# Nanobody design against a helix-turn-helix protein from [Clostridium] leptum

The target is a DNA-binding helix-turn-helix protein from [Clostridium] leptum.

Target sequence: MKNLFGAILQELRKDHKITQKDLADILGVTSKTISNYETGSQFPDLLIIIKLAEYFDVNMDYLGGRTRISSKWETIEKGLEVNNLNLNLDDLLTLDNEDKKLIISFIKRLRKQKSYPQKNKNSI

Starting nanobody (VHH) binder, numbered sequentially along the chain: QVQLQESGGGLVQPGGSLRLSCAASGTNVRLHNMGWYRQAPGKERELVASITSKGRTLYAESVEGRFTISRDNVKNTLYLQMNSLKPEDTAMYYCRDFNTDSWGQGTQVTVSS

Modelled complex:
């Protein structure tokens, strides 16, 4: 049975370079149980999900597949403040759609200028 | 080459404390995922504490509340503070840098009366 949690868990685990056994050791379960979580044949209880979200530093909605934004809201706000942007999320959310599009286009331009890693743009 | 050197193991009575150190060379551990494993006689090596590049920690239930993993970026060193030690904590303890897939040679911790 497919689920978004299982795929997201596997991605997070691989990105952190730990094995299913490593995660099993920490969570007090078997490697088979971790495999079952990742394939979707078994689902962990809420407390295990909360531990995983805290460890991988992702919000619960990301871990459940409801959003593509993995950062916690507190981390996002702190990051904006520390960078002296003096911006809060309420200011962004109250913008109309045209102003939001402008911000998005600005972000895309900056990412190109600073040579952030990109998917192959020339792939046809 | 990346090298990890553990120290701080020894013999201690139940209820005692030890602080393990893992000094790294050949790499900077500041933004690495790292962990402490242990291997008791006749058992498989197991991960007991982990710290992520962002400083998030996770502990096996058997050690949670007693062990604390930490990192000193100035000294390039990983630590494991072990309090309220029990005979079942007796094992060889290894540090690992997940990003470089490097292991130390281990330090023995023995908890006995």

All structures and binding effects described here are model predictions, not experimental findings.

## Round 1: Thr52 to Asn, Leu58 to Val, Phe98 to Asn

As far as predicted binding goes, mutating Thr52 to Asn, Leu58 to Val and Phe98 to Asn is strongly detrimental. In the starting binder, which serves as the baseline, CDR2 residue Thr52 rests against target His16 and Tyr55, and Leu58 against target Ile26 and Tyr55. CDR3 residue Phe98 covers target Ile18. The variant cannot be placed reliably. Each mutation removes nonpolar surface, a plausible cause, but their effects cannot be separated.

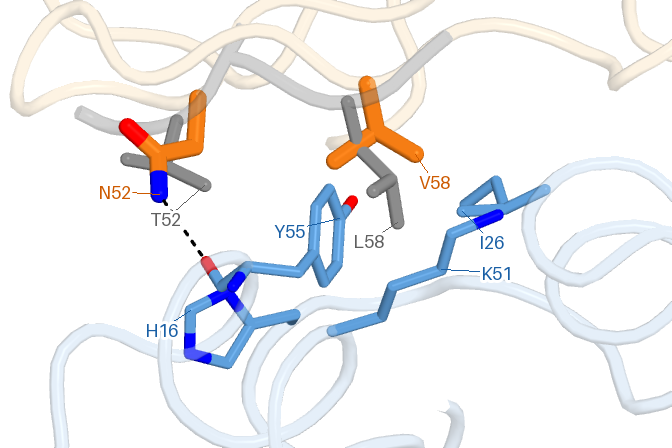
Leu58 to Val and Thr52 to Asn, with old side chains in gray, new ones in orange, and target His16, Ile26, Lys51 and Tyr55 in blue. Here and below, any dashes link polar atoms that lie close in one sampled model; some don't hold up in repeat predictions, and the text doesn't count them.

## Round 2: Asn33 to Asp, Leu58 to Met

The predicted affinity conferred by Asn33 to Asp with Leu58 to Met exceeds that of the baseline. In CDR1, Asn33 hydrogen bonds to the backbone of target His16, and Asp33 also bonds to this histidine, whose ring may suit a carboxylate. Met58 keeps the leucine's contacts with target Ile26 and Tyr55, perhaps fitting them better through its flexibility. Either change could be responsible, and both enter the baseline.

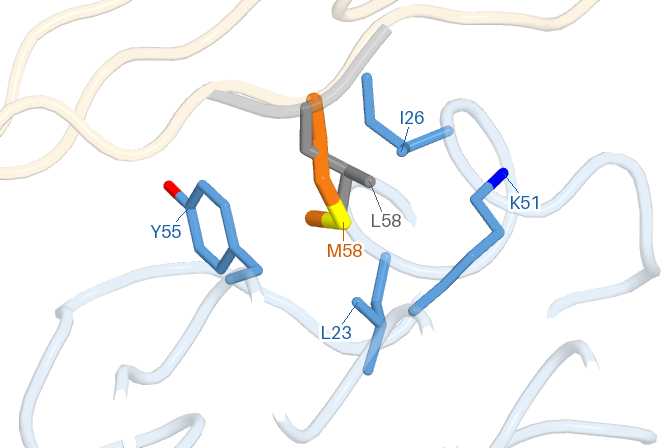
Leu58 to Met, with target Leu23, Ile26, Lys51 and Tyr55.

## Round 3: Met58 to Leu, Phe98 to Trp

The variant carrying Met58 to Leu and Phe98 to Trp is predicted to engage the target less strongly than the baseline. Leu58 still meets target Ile26 and Tyr55, and Trp98, like the phenylalanine, lies against target Lys17 and Ile18. However, binder Arg96 loses its salt bridge to target Asp22. The larger ring may disturb CDR3, although the leucine could also contribute.

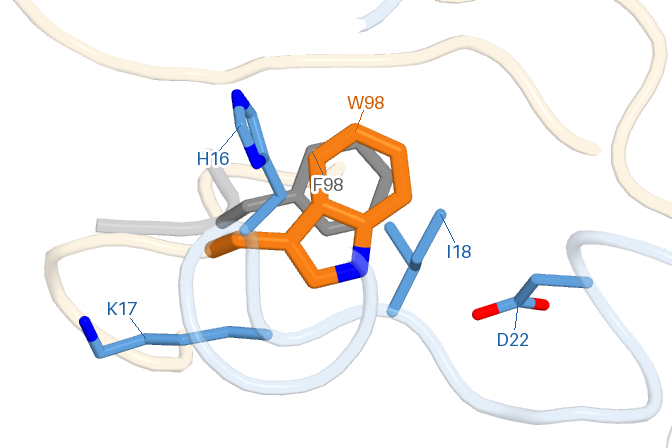
Phe98 to Trp, with target His16, Lys17, Ile18 and Asp22.

## Round 4: Asp33 to Pro, Arg56 to Lys, Tyr59 to Asp

Here Asp33 to Pro, Arg56 to Lys and Tyr59 to Asp together lower predicted binding. Pro33 forfeits the hydrogen bond to target His16. In CDR2, Arg56 lies against target Tyr55 and forms a salt bridge with Asp57, whereas Lys56 rests on Glu54 instead. Position 59 remains peripheral, and binder Thr52 leaves Tyr55. Binder Glu61 gains contacts with target Ile26, Gly28 and Lys51, which apparently do not compensate.

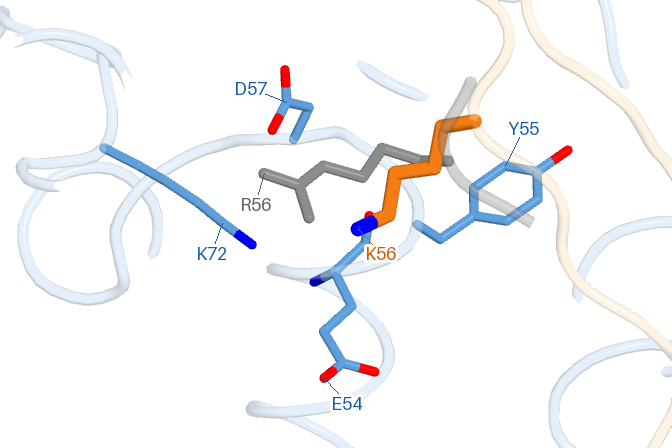
Arg56 to Lys, with target Glu54, Tyr55, Asp57 and Lys72.

## Round 5: Tyr59 to Leu

Against the baseline, the Tyr59 to Leu variant wins on predicted affinity. This CDR2 tyrosine only grazes target Ile26 and Lys51, and the leucine only grazes Ile26, so direct contacts do not explain the gain. Leu59 is carried forward.

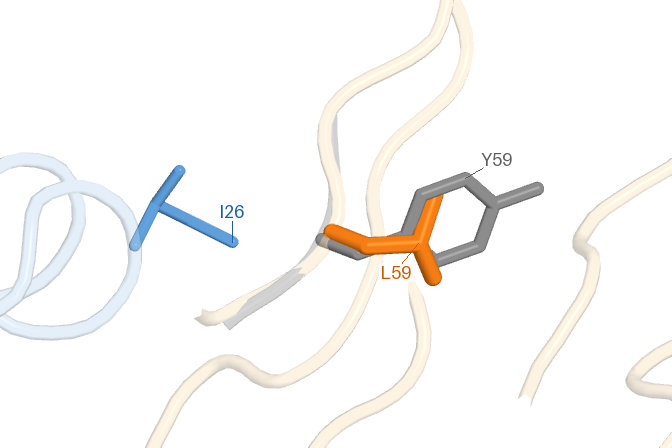
Tyr59 to Leu, with target Ile26.

## Round 6: Ser50 to Gly, Phe98 to Leu

With Ser50 to Gly and Phe98 to Leu, the binder is expected to bind far more weakly than the baseline. CDR2 residue Ser50 sits against target Tyr55 and hydrogen bonds to it, while Phe98 covers target Ile18. The variant has no dependable binding geometry. Loss of the hydroxyl, the aromatic ring or both may be responsible.

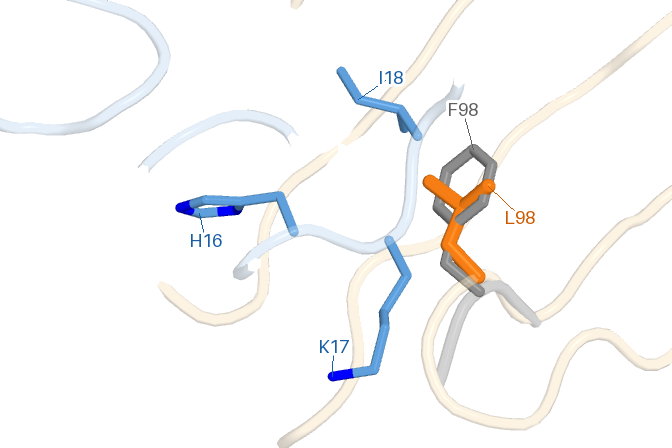
Phe98 to Leu, overlaid on the earlier design's pose, with target His16, Lys17 and Ile18.

## Round 7: Lys54 to Phe, Met58 to Leu

For predicted target binding, Lys54 to Phe with Met58 to Leu is highly detrimental. CDR2 residue Lys54 forms a salt bridge with Asp57 in a target loop, which phenylalanine cannot do. The variant's position on the target is uncertain. Because the starting binder accommodates Leu58, the lost charge pair is the likelier cause, though it is not tested alone.

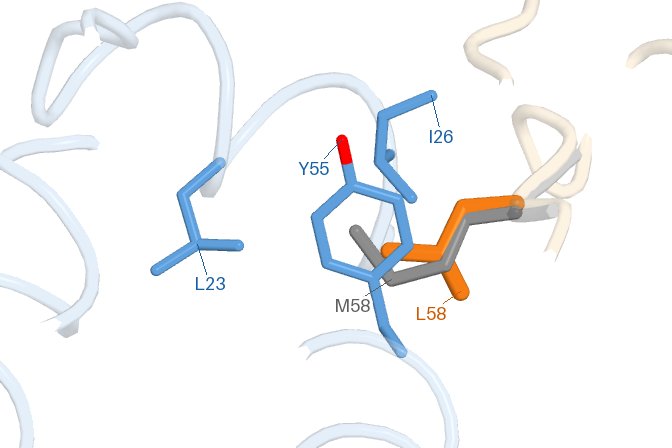
Met58 to Leu, with target Leu23, Ile26 and Tyr55.

## Round 8: Ser50 to Ala

The computed affinity conferred by Ser50 to Ala trails that of the baseline by a wide margin. Alanine lacks the hydroxyl that bonds to target Tyr55, and no trustworthy complex emerges. This suggests that the current baseline relies on that hydrogen bond.

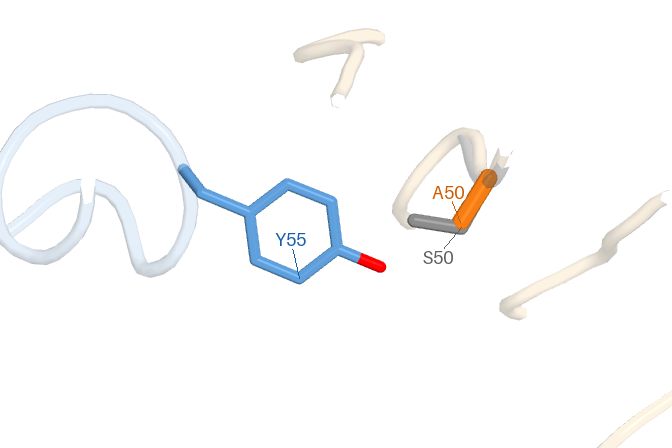
Ser50 to Ala, overlaid on the earlier design's pose, with target Tyr55.

## Round 9: Arg56 to Lys, Arg96 to Lys, Phe98 to Gly

The variant combining Arg56 to Lys, Arg96 to Lys and Phe98 to Gly engages the target much less strongly than the baseline in the prediction. Lys56 still touches target Tyr55 and Asp57 but makes no salt bridge, and Lys96 loses the one to target Asp22. Gly98 gives up target Ile18 and merely brushes Lys17. Binder Asp33 touches target His16 without hydrogen bonding. Preserving charge does not preserve the ion pairs here, perhaps because lysine lacks arginine's reach, though the glycine may also loosen CDR3.

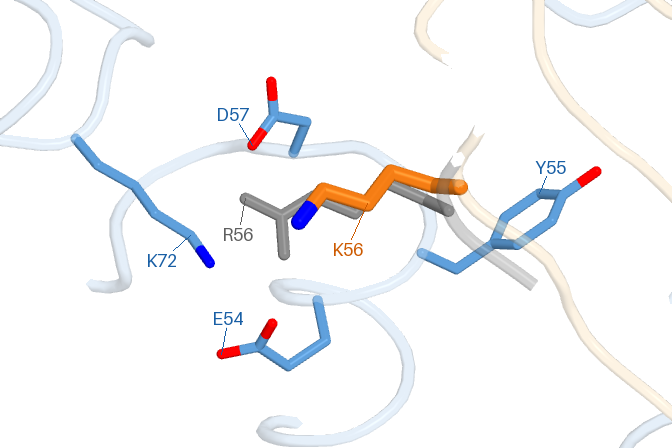
Arg56 to Lys, with target Glu54, Tyr55, Asp57 and Lys72.

## Round 10: Thr57 to Leu

Here Thr57 to Leu lowers modelled binding. Both side chains at this CDR2 position make only marginal contact with target Tyr55, so the contacts leave the loss unexplained. A small polar residue may better suit the local structure.

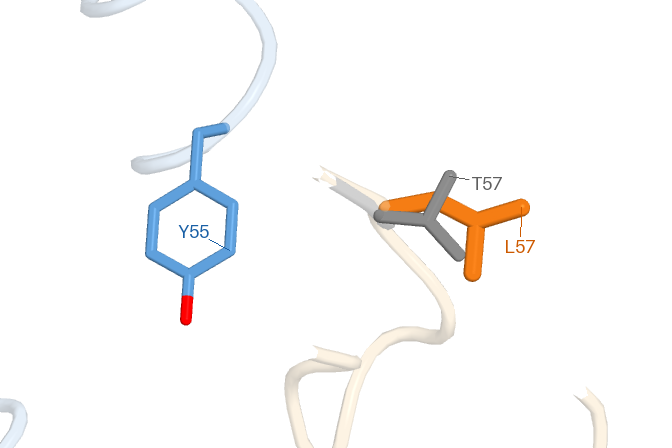
Thr57 to Leu, with target Tyr55.

## Round 11: Asp33 to Asn, Met58 to Leu

Against the baseline, the variant with Asp33 to Asn and Met58 to Leu loses on predicted affinity. Asn33 touches target His16 and bonds to its backbone again, while Leu58 keeps the contacts with target Ile26 and Tyr55. This reversal of round 2 supports the Asp33 and Met58 pair without showing which matters more.

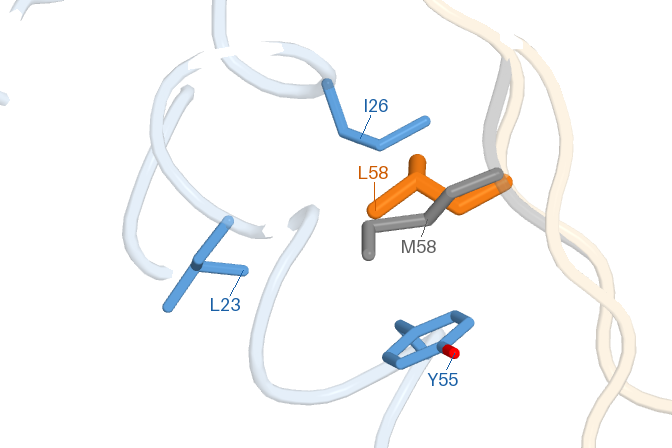
Met58 to Leu, with target Leu23, Ile26 and Tyr55.

## Round 12: Asp33 to Glu

With Asp33 to Glu, the binder is predicted to bind more weakly than the baseline. Glu33 retains the charge and a hydrogen bond to target His16, and also presses against that residue. The added contact brings no benefit, possibly because the longer chain is harder to hold in a good bonding geometry.

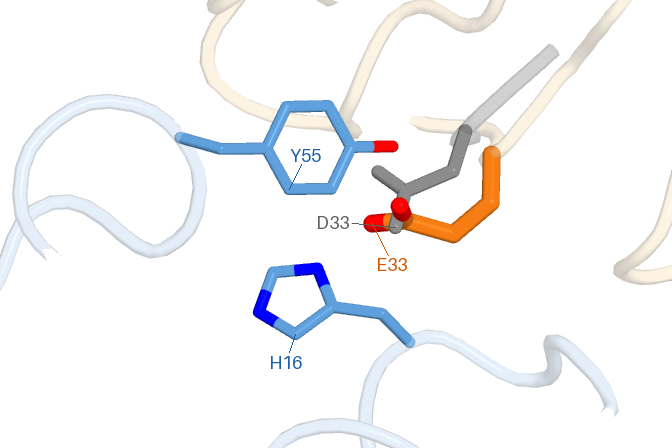
Asp33 to Glu, with target His16 and Tyr55.

## Round 13: Ser50 to Asp, Leu59 to Ile, Arg96 to Ser

As far as modelled binding goes, Ser50 to Asp, Leu59 to Ile and Arg96 to Ser are jointly very detrimental. The model finds no reliable placement for this variant. Asp50 would put a charge against target Tyr55, and Ser96 cannot form the salt bridge to target Asp22. Either seems a likelier cause than the change at position 59, where leucine only skims target Ile26.

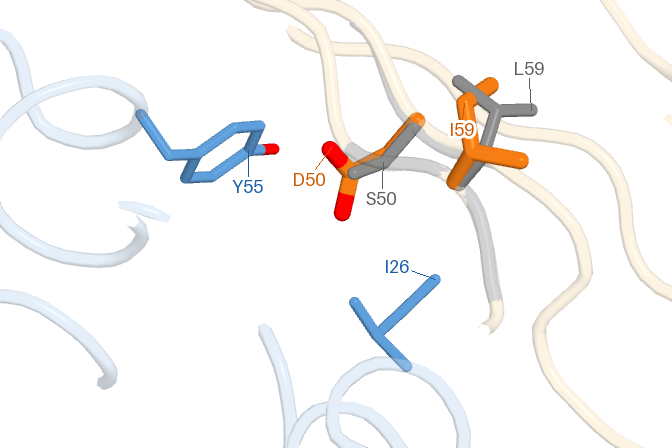
Ser50 to Asp and Leu59 to Ile, overlaid on the earlier design's pose, with target Ile26 and Tyr55.

## Round 14: Ser50 to Gly

The predicted affinity conferred by Ser50 to Gly falls far short of the baseline's. Serine's hydrogen bond and close fit against target Tyr55 give way to faint contact with Ile26 and Tyr55. Glycine probably leaves a gap and makes the backbone more flexible. This mutation alone could account for the outcome of round 6.

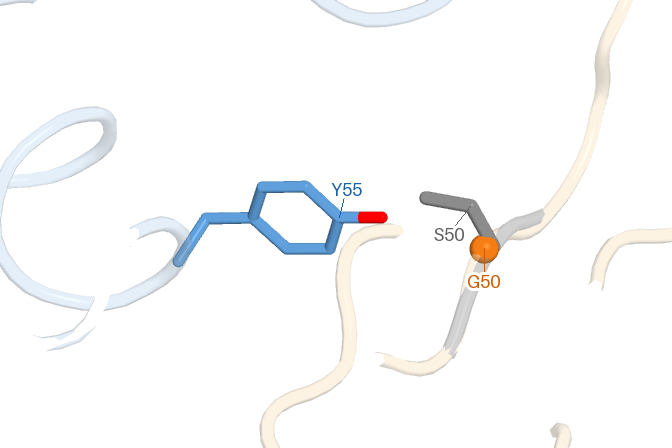
Ser50 to Gly, with target Tyr55.

## Round 15: Ser50 to Ala, Thr57 to Ser, Asn99 to Phe

The variant with Ser50 to Ala, Thr57 to Ser and Asn99 to Phe is predicted to engage the target more strongly than the baseline. Ala50 stays against target Tyr55 without the hydrogen bond, and Ser57 remains marginal. In CDR3, Asn99 has no consistent partner, whereas Phe99 lies against target His16 and Lys17. The backbone of binder Leu59 also gains a hydrogen bond to target Lys51.

Since Ala50 alone is strongly unfavorable in round 8, its effect depends on the accompanying mutations. The new aromatic contact plausibly offsets the missing hydroxyl, but a role for Ser57 cannot be excluded. All three mutations enter the baseline.

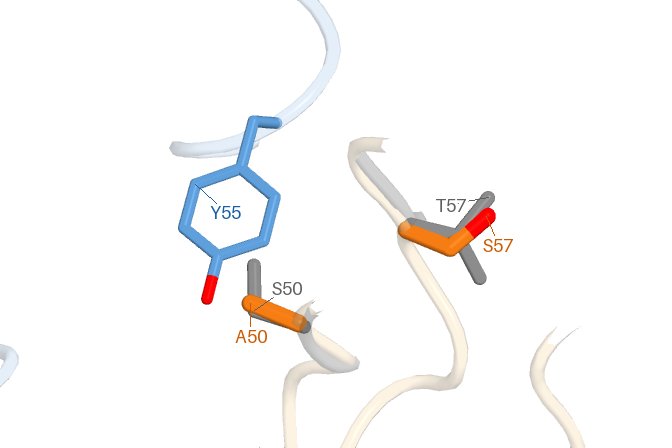
Ser50 to Ala and Thr57 to Ser, with target Tyr55.

## Round 16: Arg56 to Gly, Met58 to Leu, Phe99 to Asp

Here Arg56 to Gly, Met58 to Leu and Phe99 to Asp sharply lower predicted binding. In the baseline, Arg56 engages target Tyr55 and Asp57, Met58 spans Ile26, Lys51 and Tyr55, and Phe99 covers His16 and Lys17. The variant cannot be positioned with confidence. Removing a salt bridge and an aromatic contact at once may explain this, although no mutation is isolated.

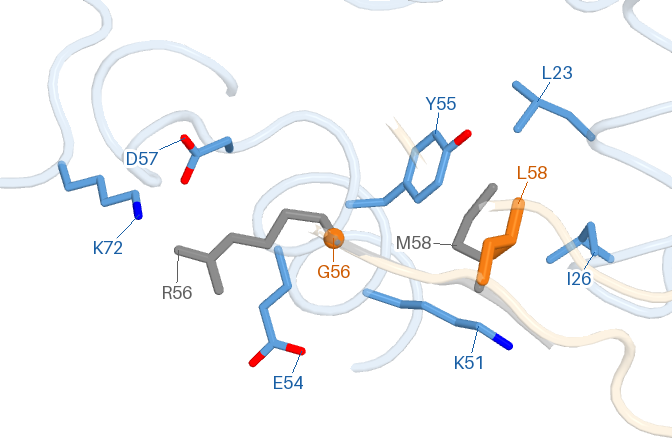
Arg56 to Gly and Met58 to Leu, overlaid on the earlier design's pose, with target Leu23, Ile26, Lys51, Glu54, Tyr55, Asp57 and Lys72.

## Final design

The best design is that of round 15, carrying Asp33, Ala50, Ser57, Met58, Leu59 and Phe99. Its interface is modelled with confidence, and its predicted binding far exceeds that of the starting nanobody.

Final sequence: QVQLQESGGGLVQPGGSLRLSCAASGTNVRLHDMGWYRQAPGKERELVAAITSKGRSMLAESVEGRFTISRDNVKNTLYLQMNSLKPEDTAMYYCRDFFTDSWGQGTQVTVSS

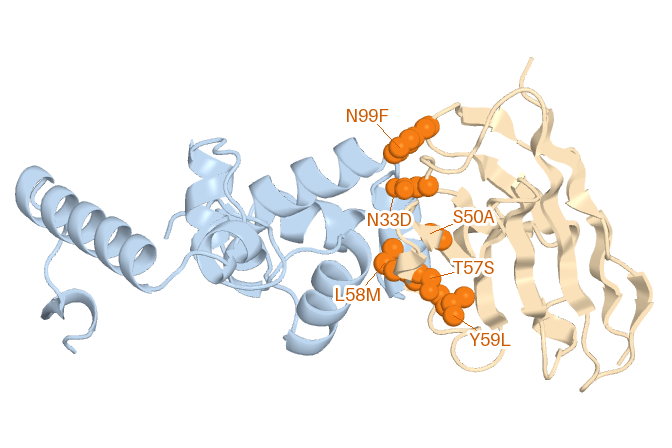
The whole final complex, with the target in pale blue, the binder in pale orange, and side chains that differ from the start as orange spheres.

## What the target asks of a binder

The predictions favor close packing around the target's helical residues Ile26 and Tyr55, supplied by binder Leu47, Ala50, Thr52, Met58 and Ala60. Position 50 suits a small side chain: serine, or alanine when accompanied by Ser57 and Phe99. Around target His16, Lys17 and Ile18, the preferred set is a short acid at binder position 33 and phenylalanines at 98 and 99. At the margin, leucine is favored over tyrosine at 59, and threonine or serine appears suitable at 57.

The favored designs also pair charges, with binder Lys54 and Arg56 meeting target Asp57, Arg96 meeting Asp22, and, in the final design, Glu64 meeting Lys51. Binder framework residues Tyr37 and Glu44 to Leu47 hold the target helix bearing Lys21, Asp22 and Asp25, but are never varied.

The predictions disfavor glycine at 50, glutamate at 33 and leucine at 57, each tested alone. On evidence from combined mutations only, they also argue against replacing Lys54, Met58 or either phenylalanine, and against exchanging Arg56 or Arg96, even for lysine.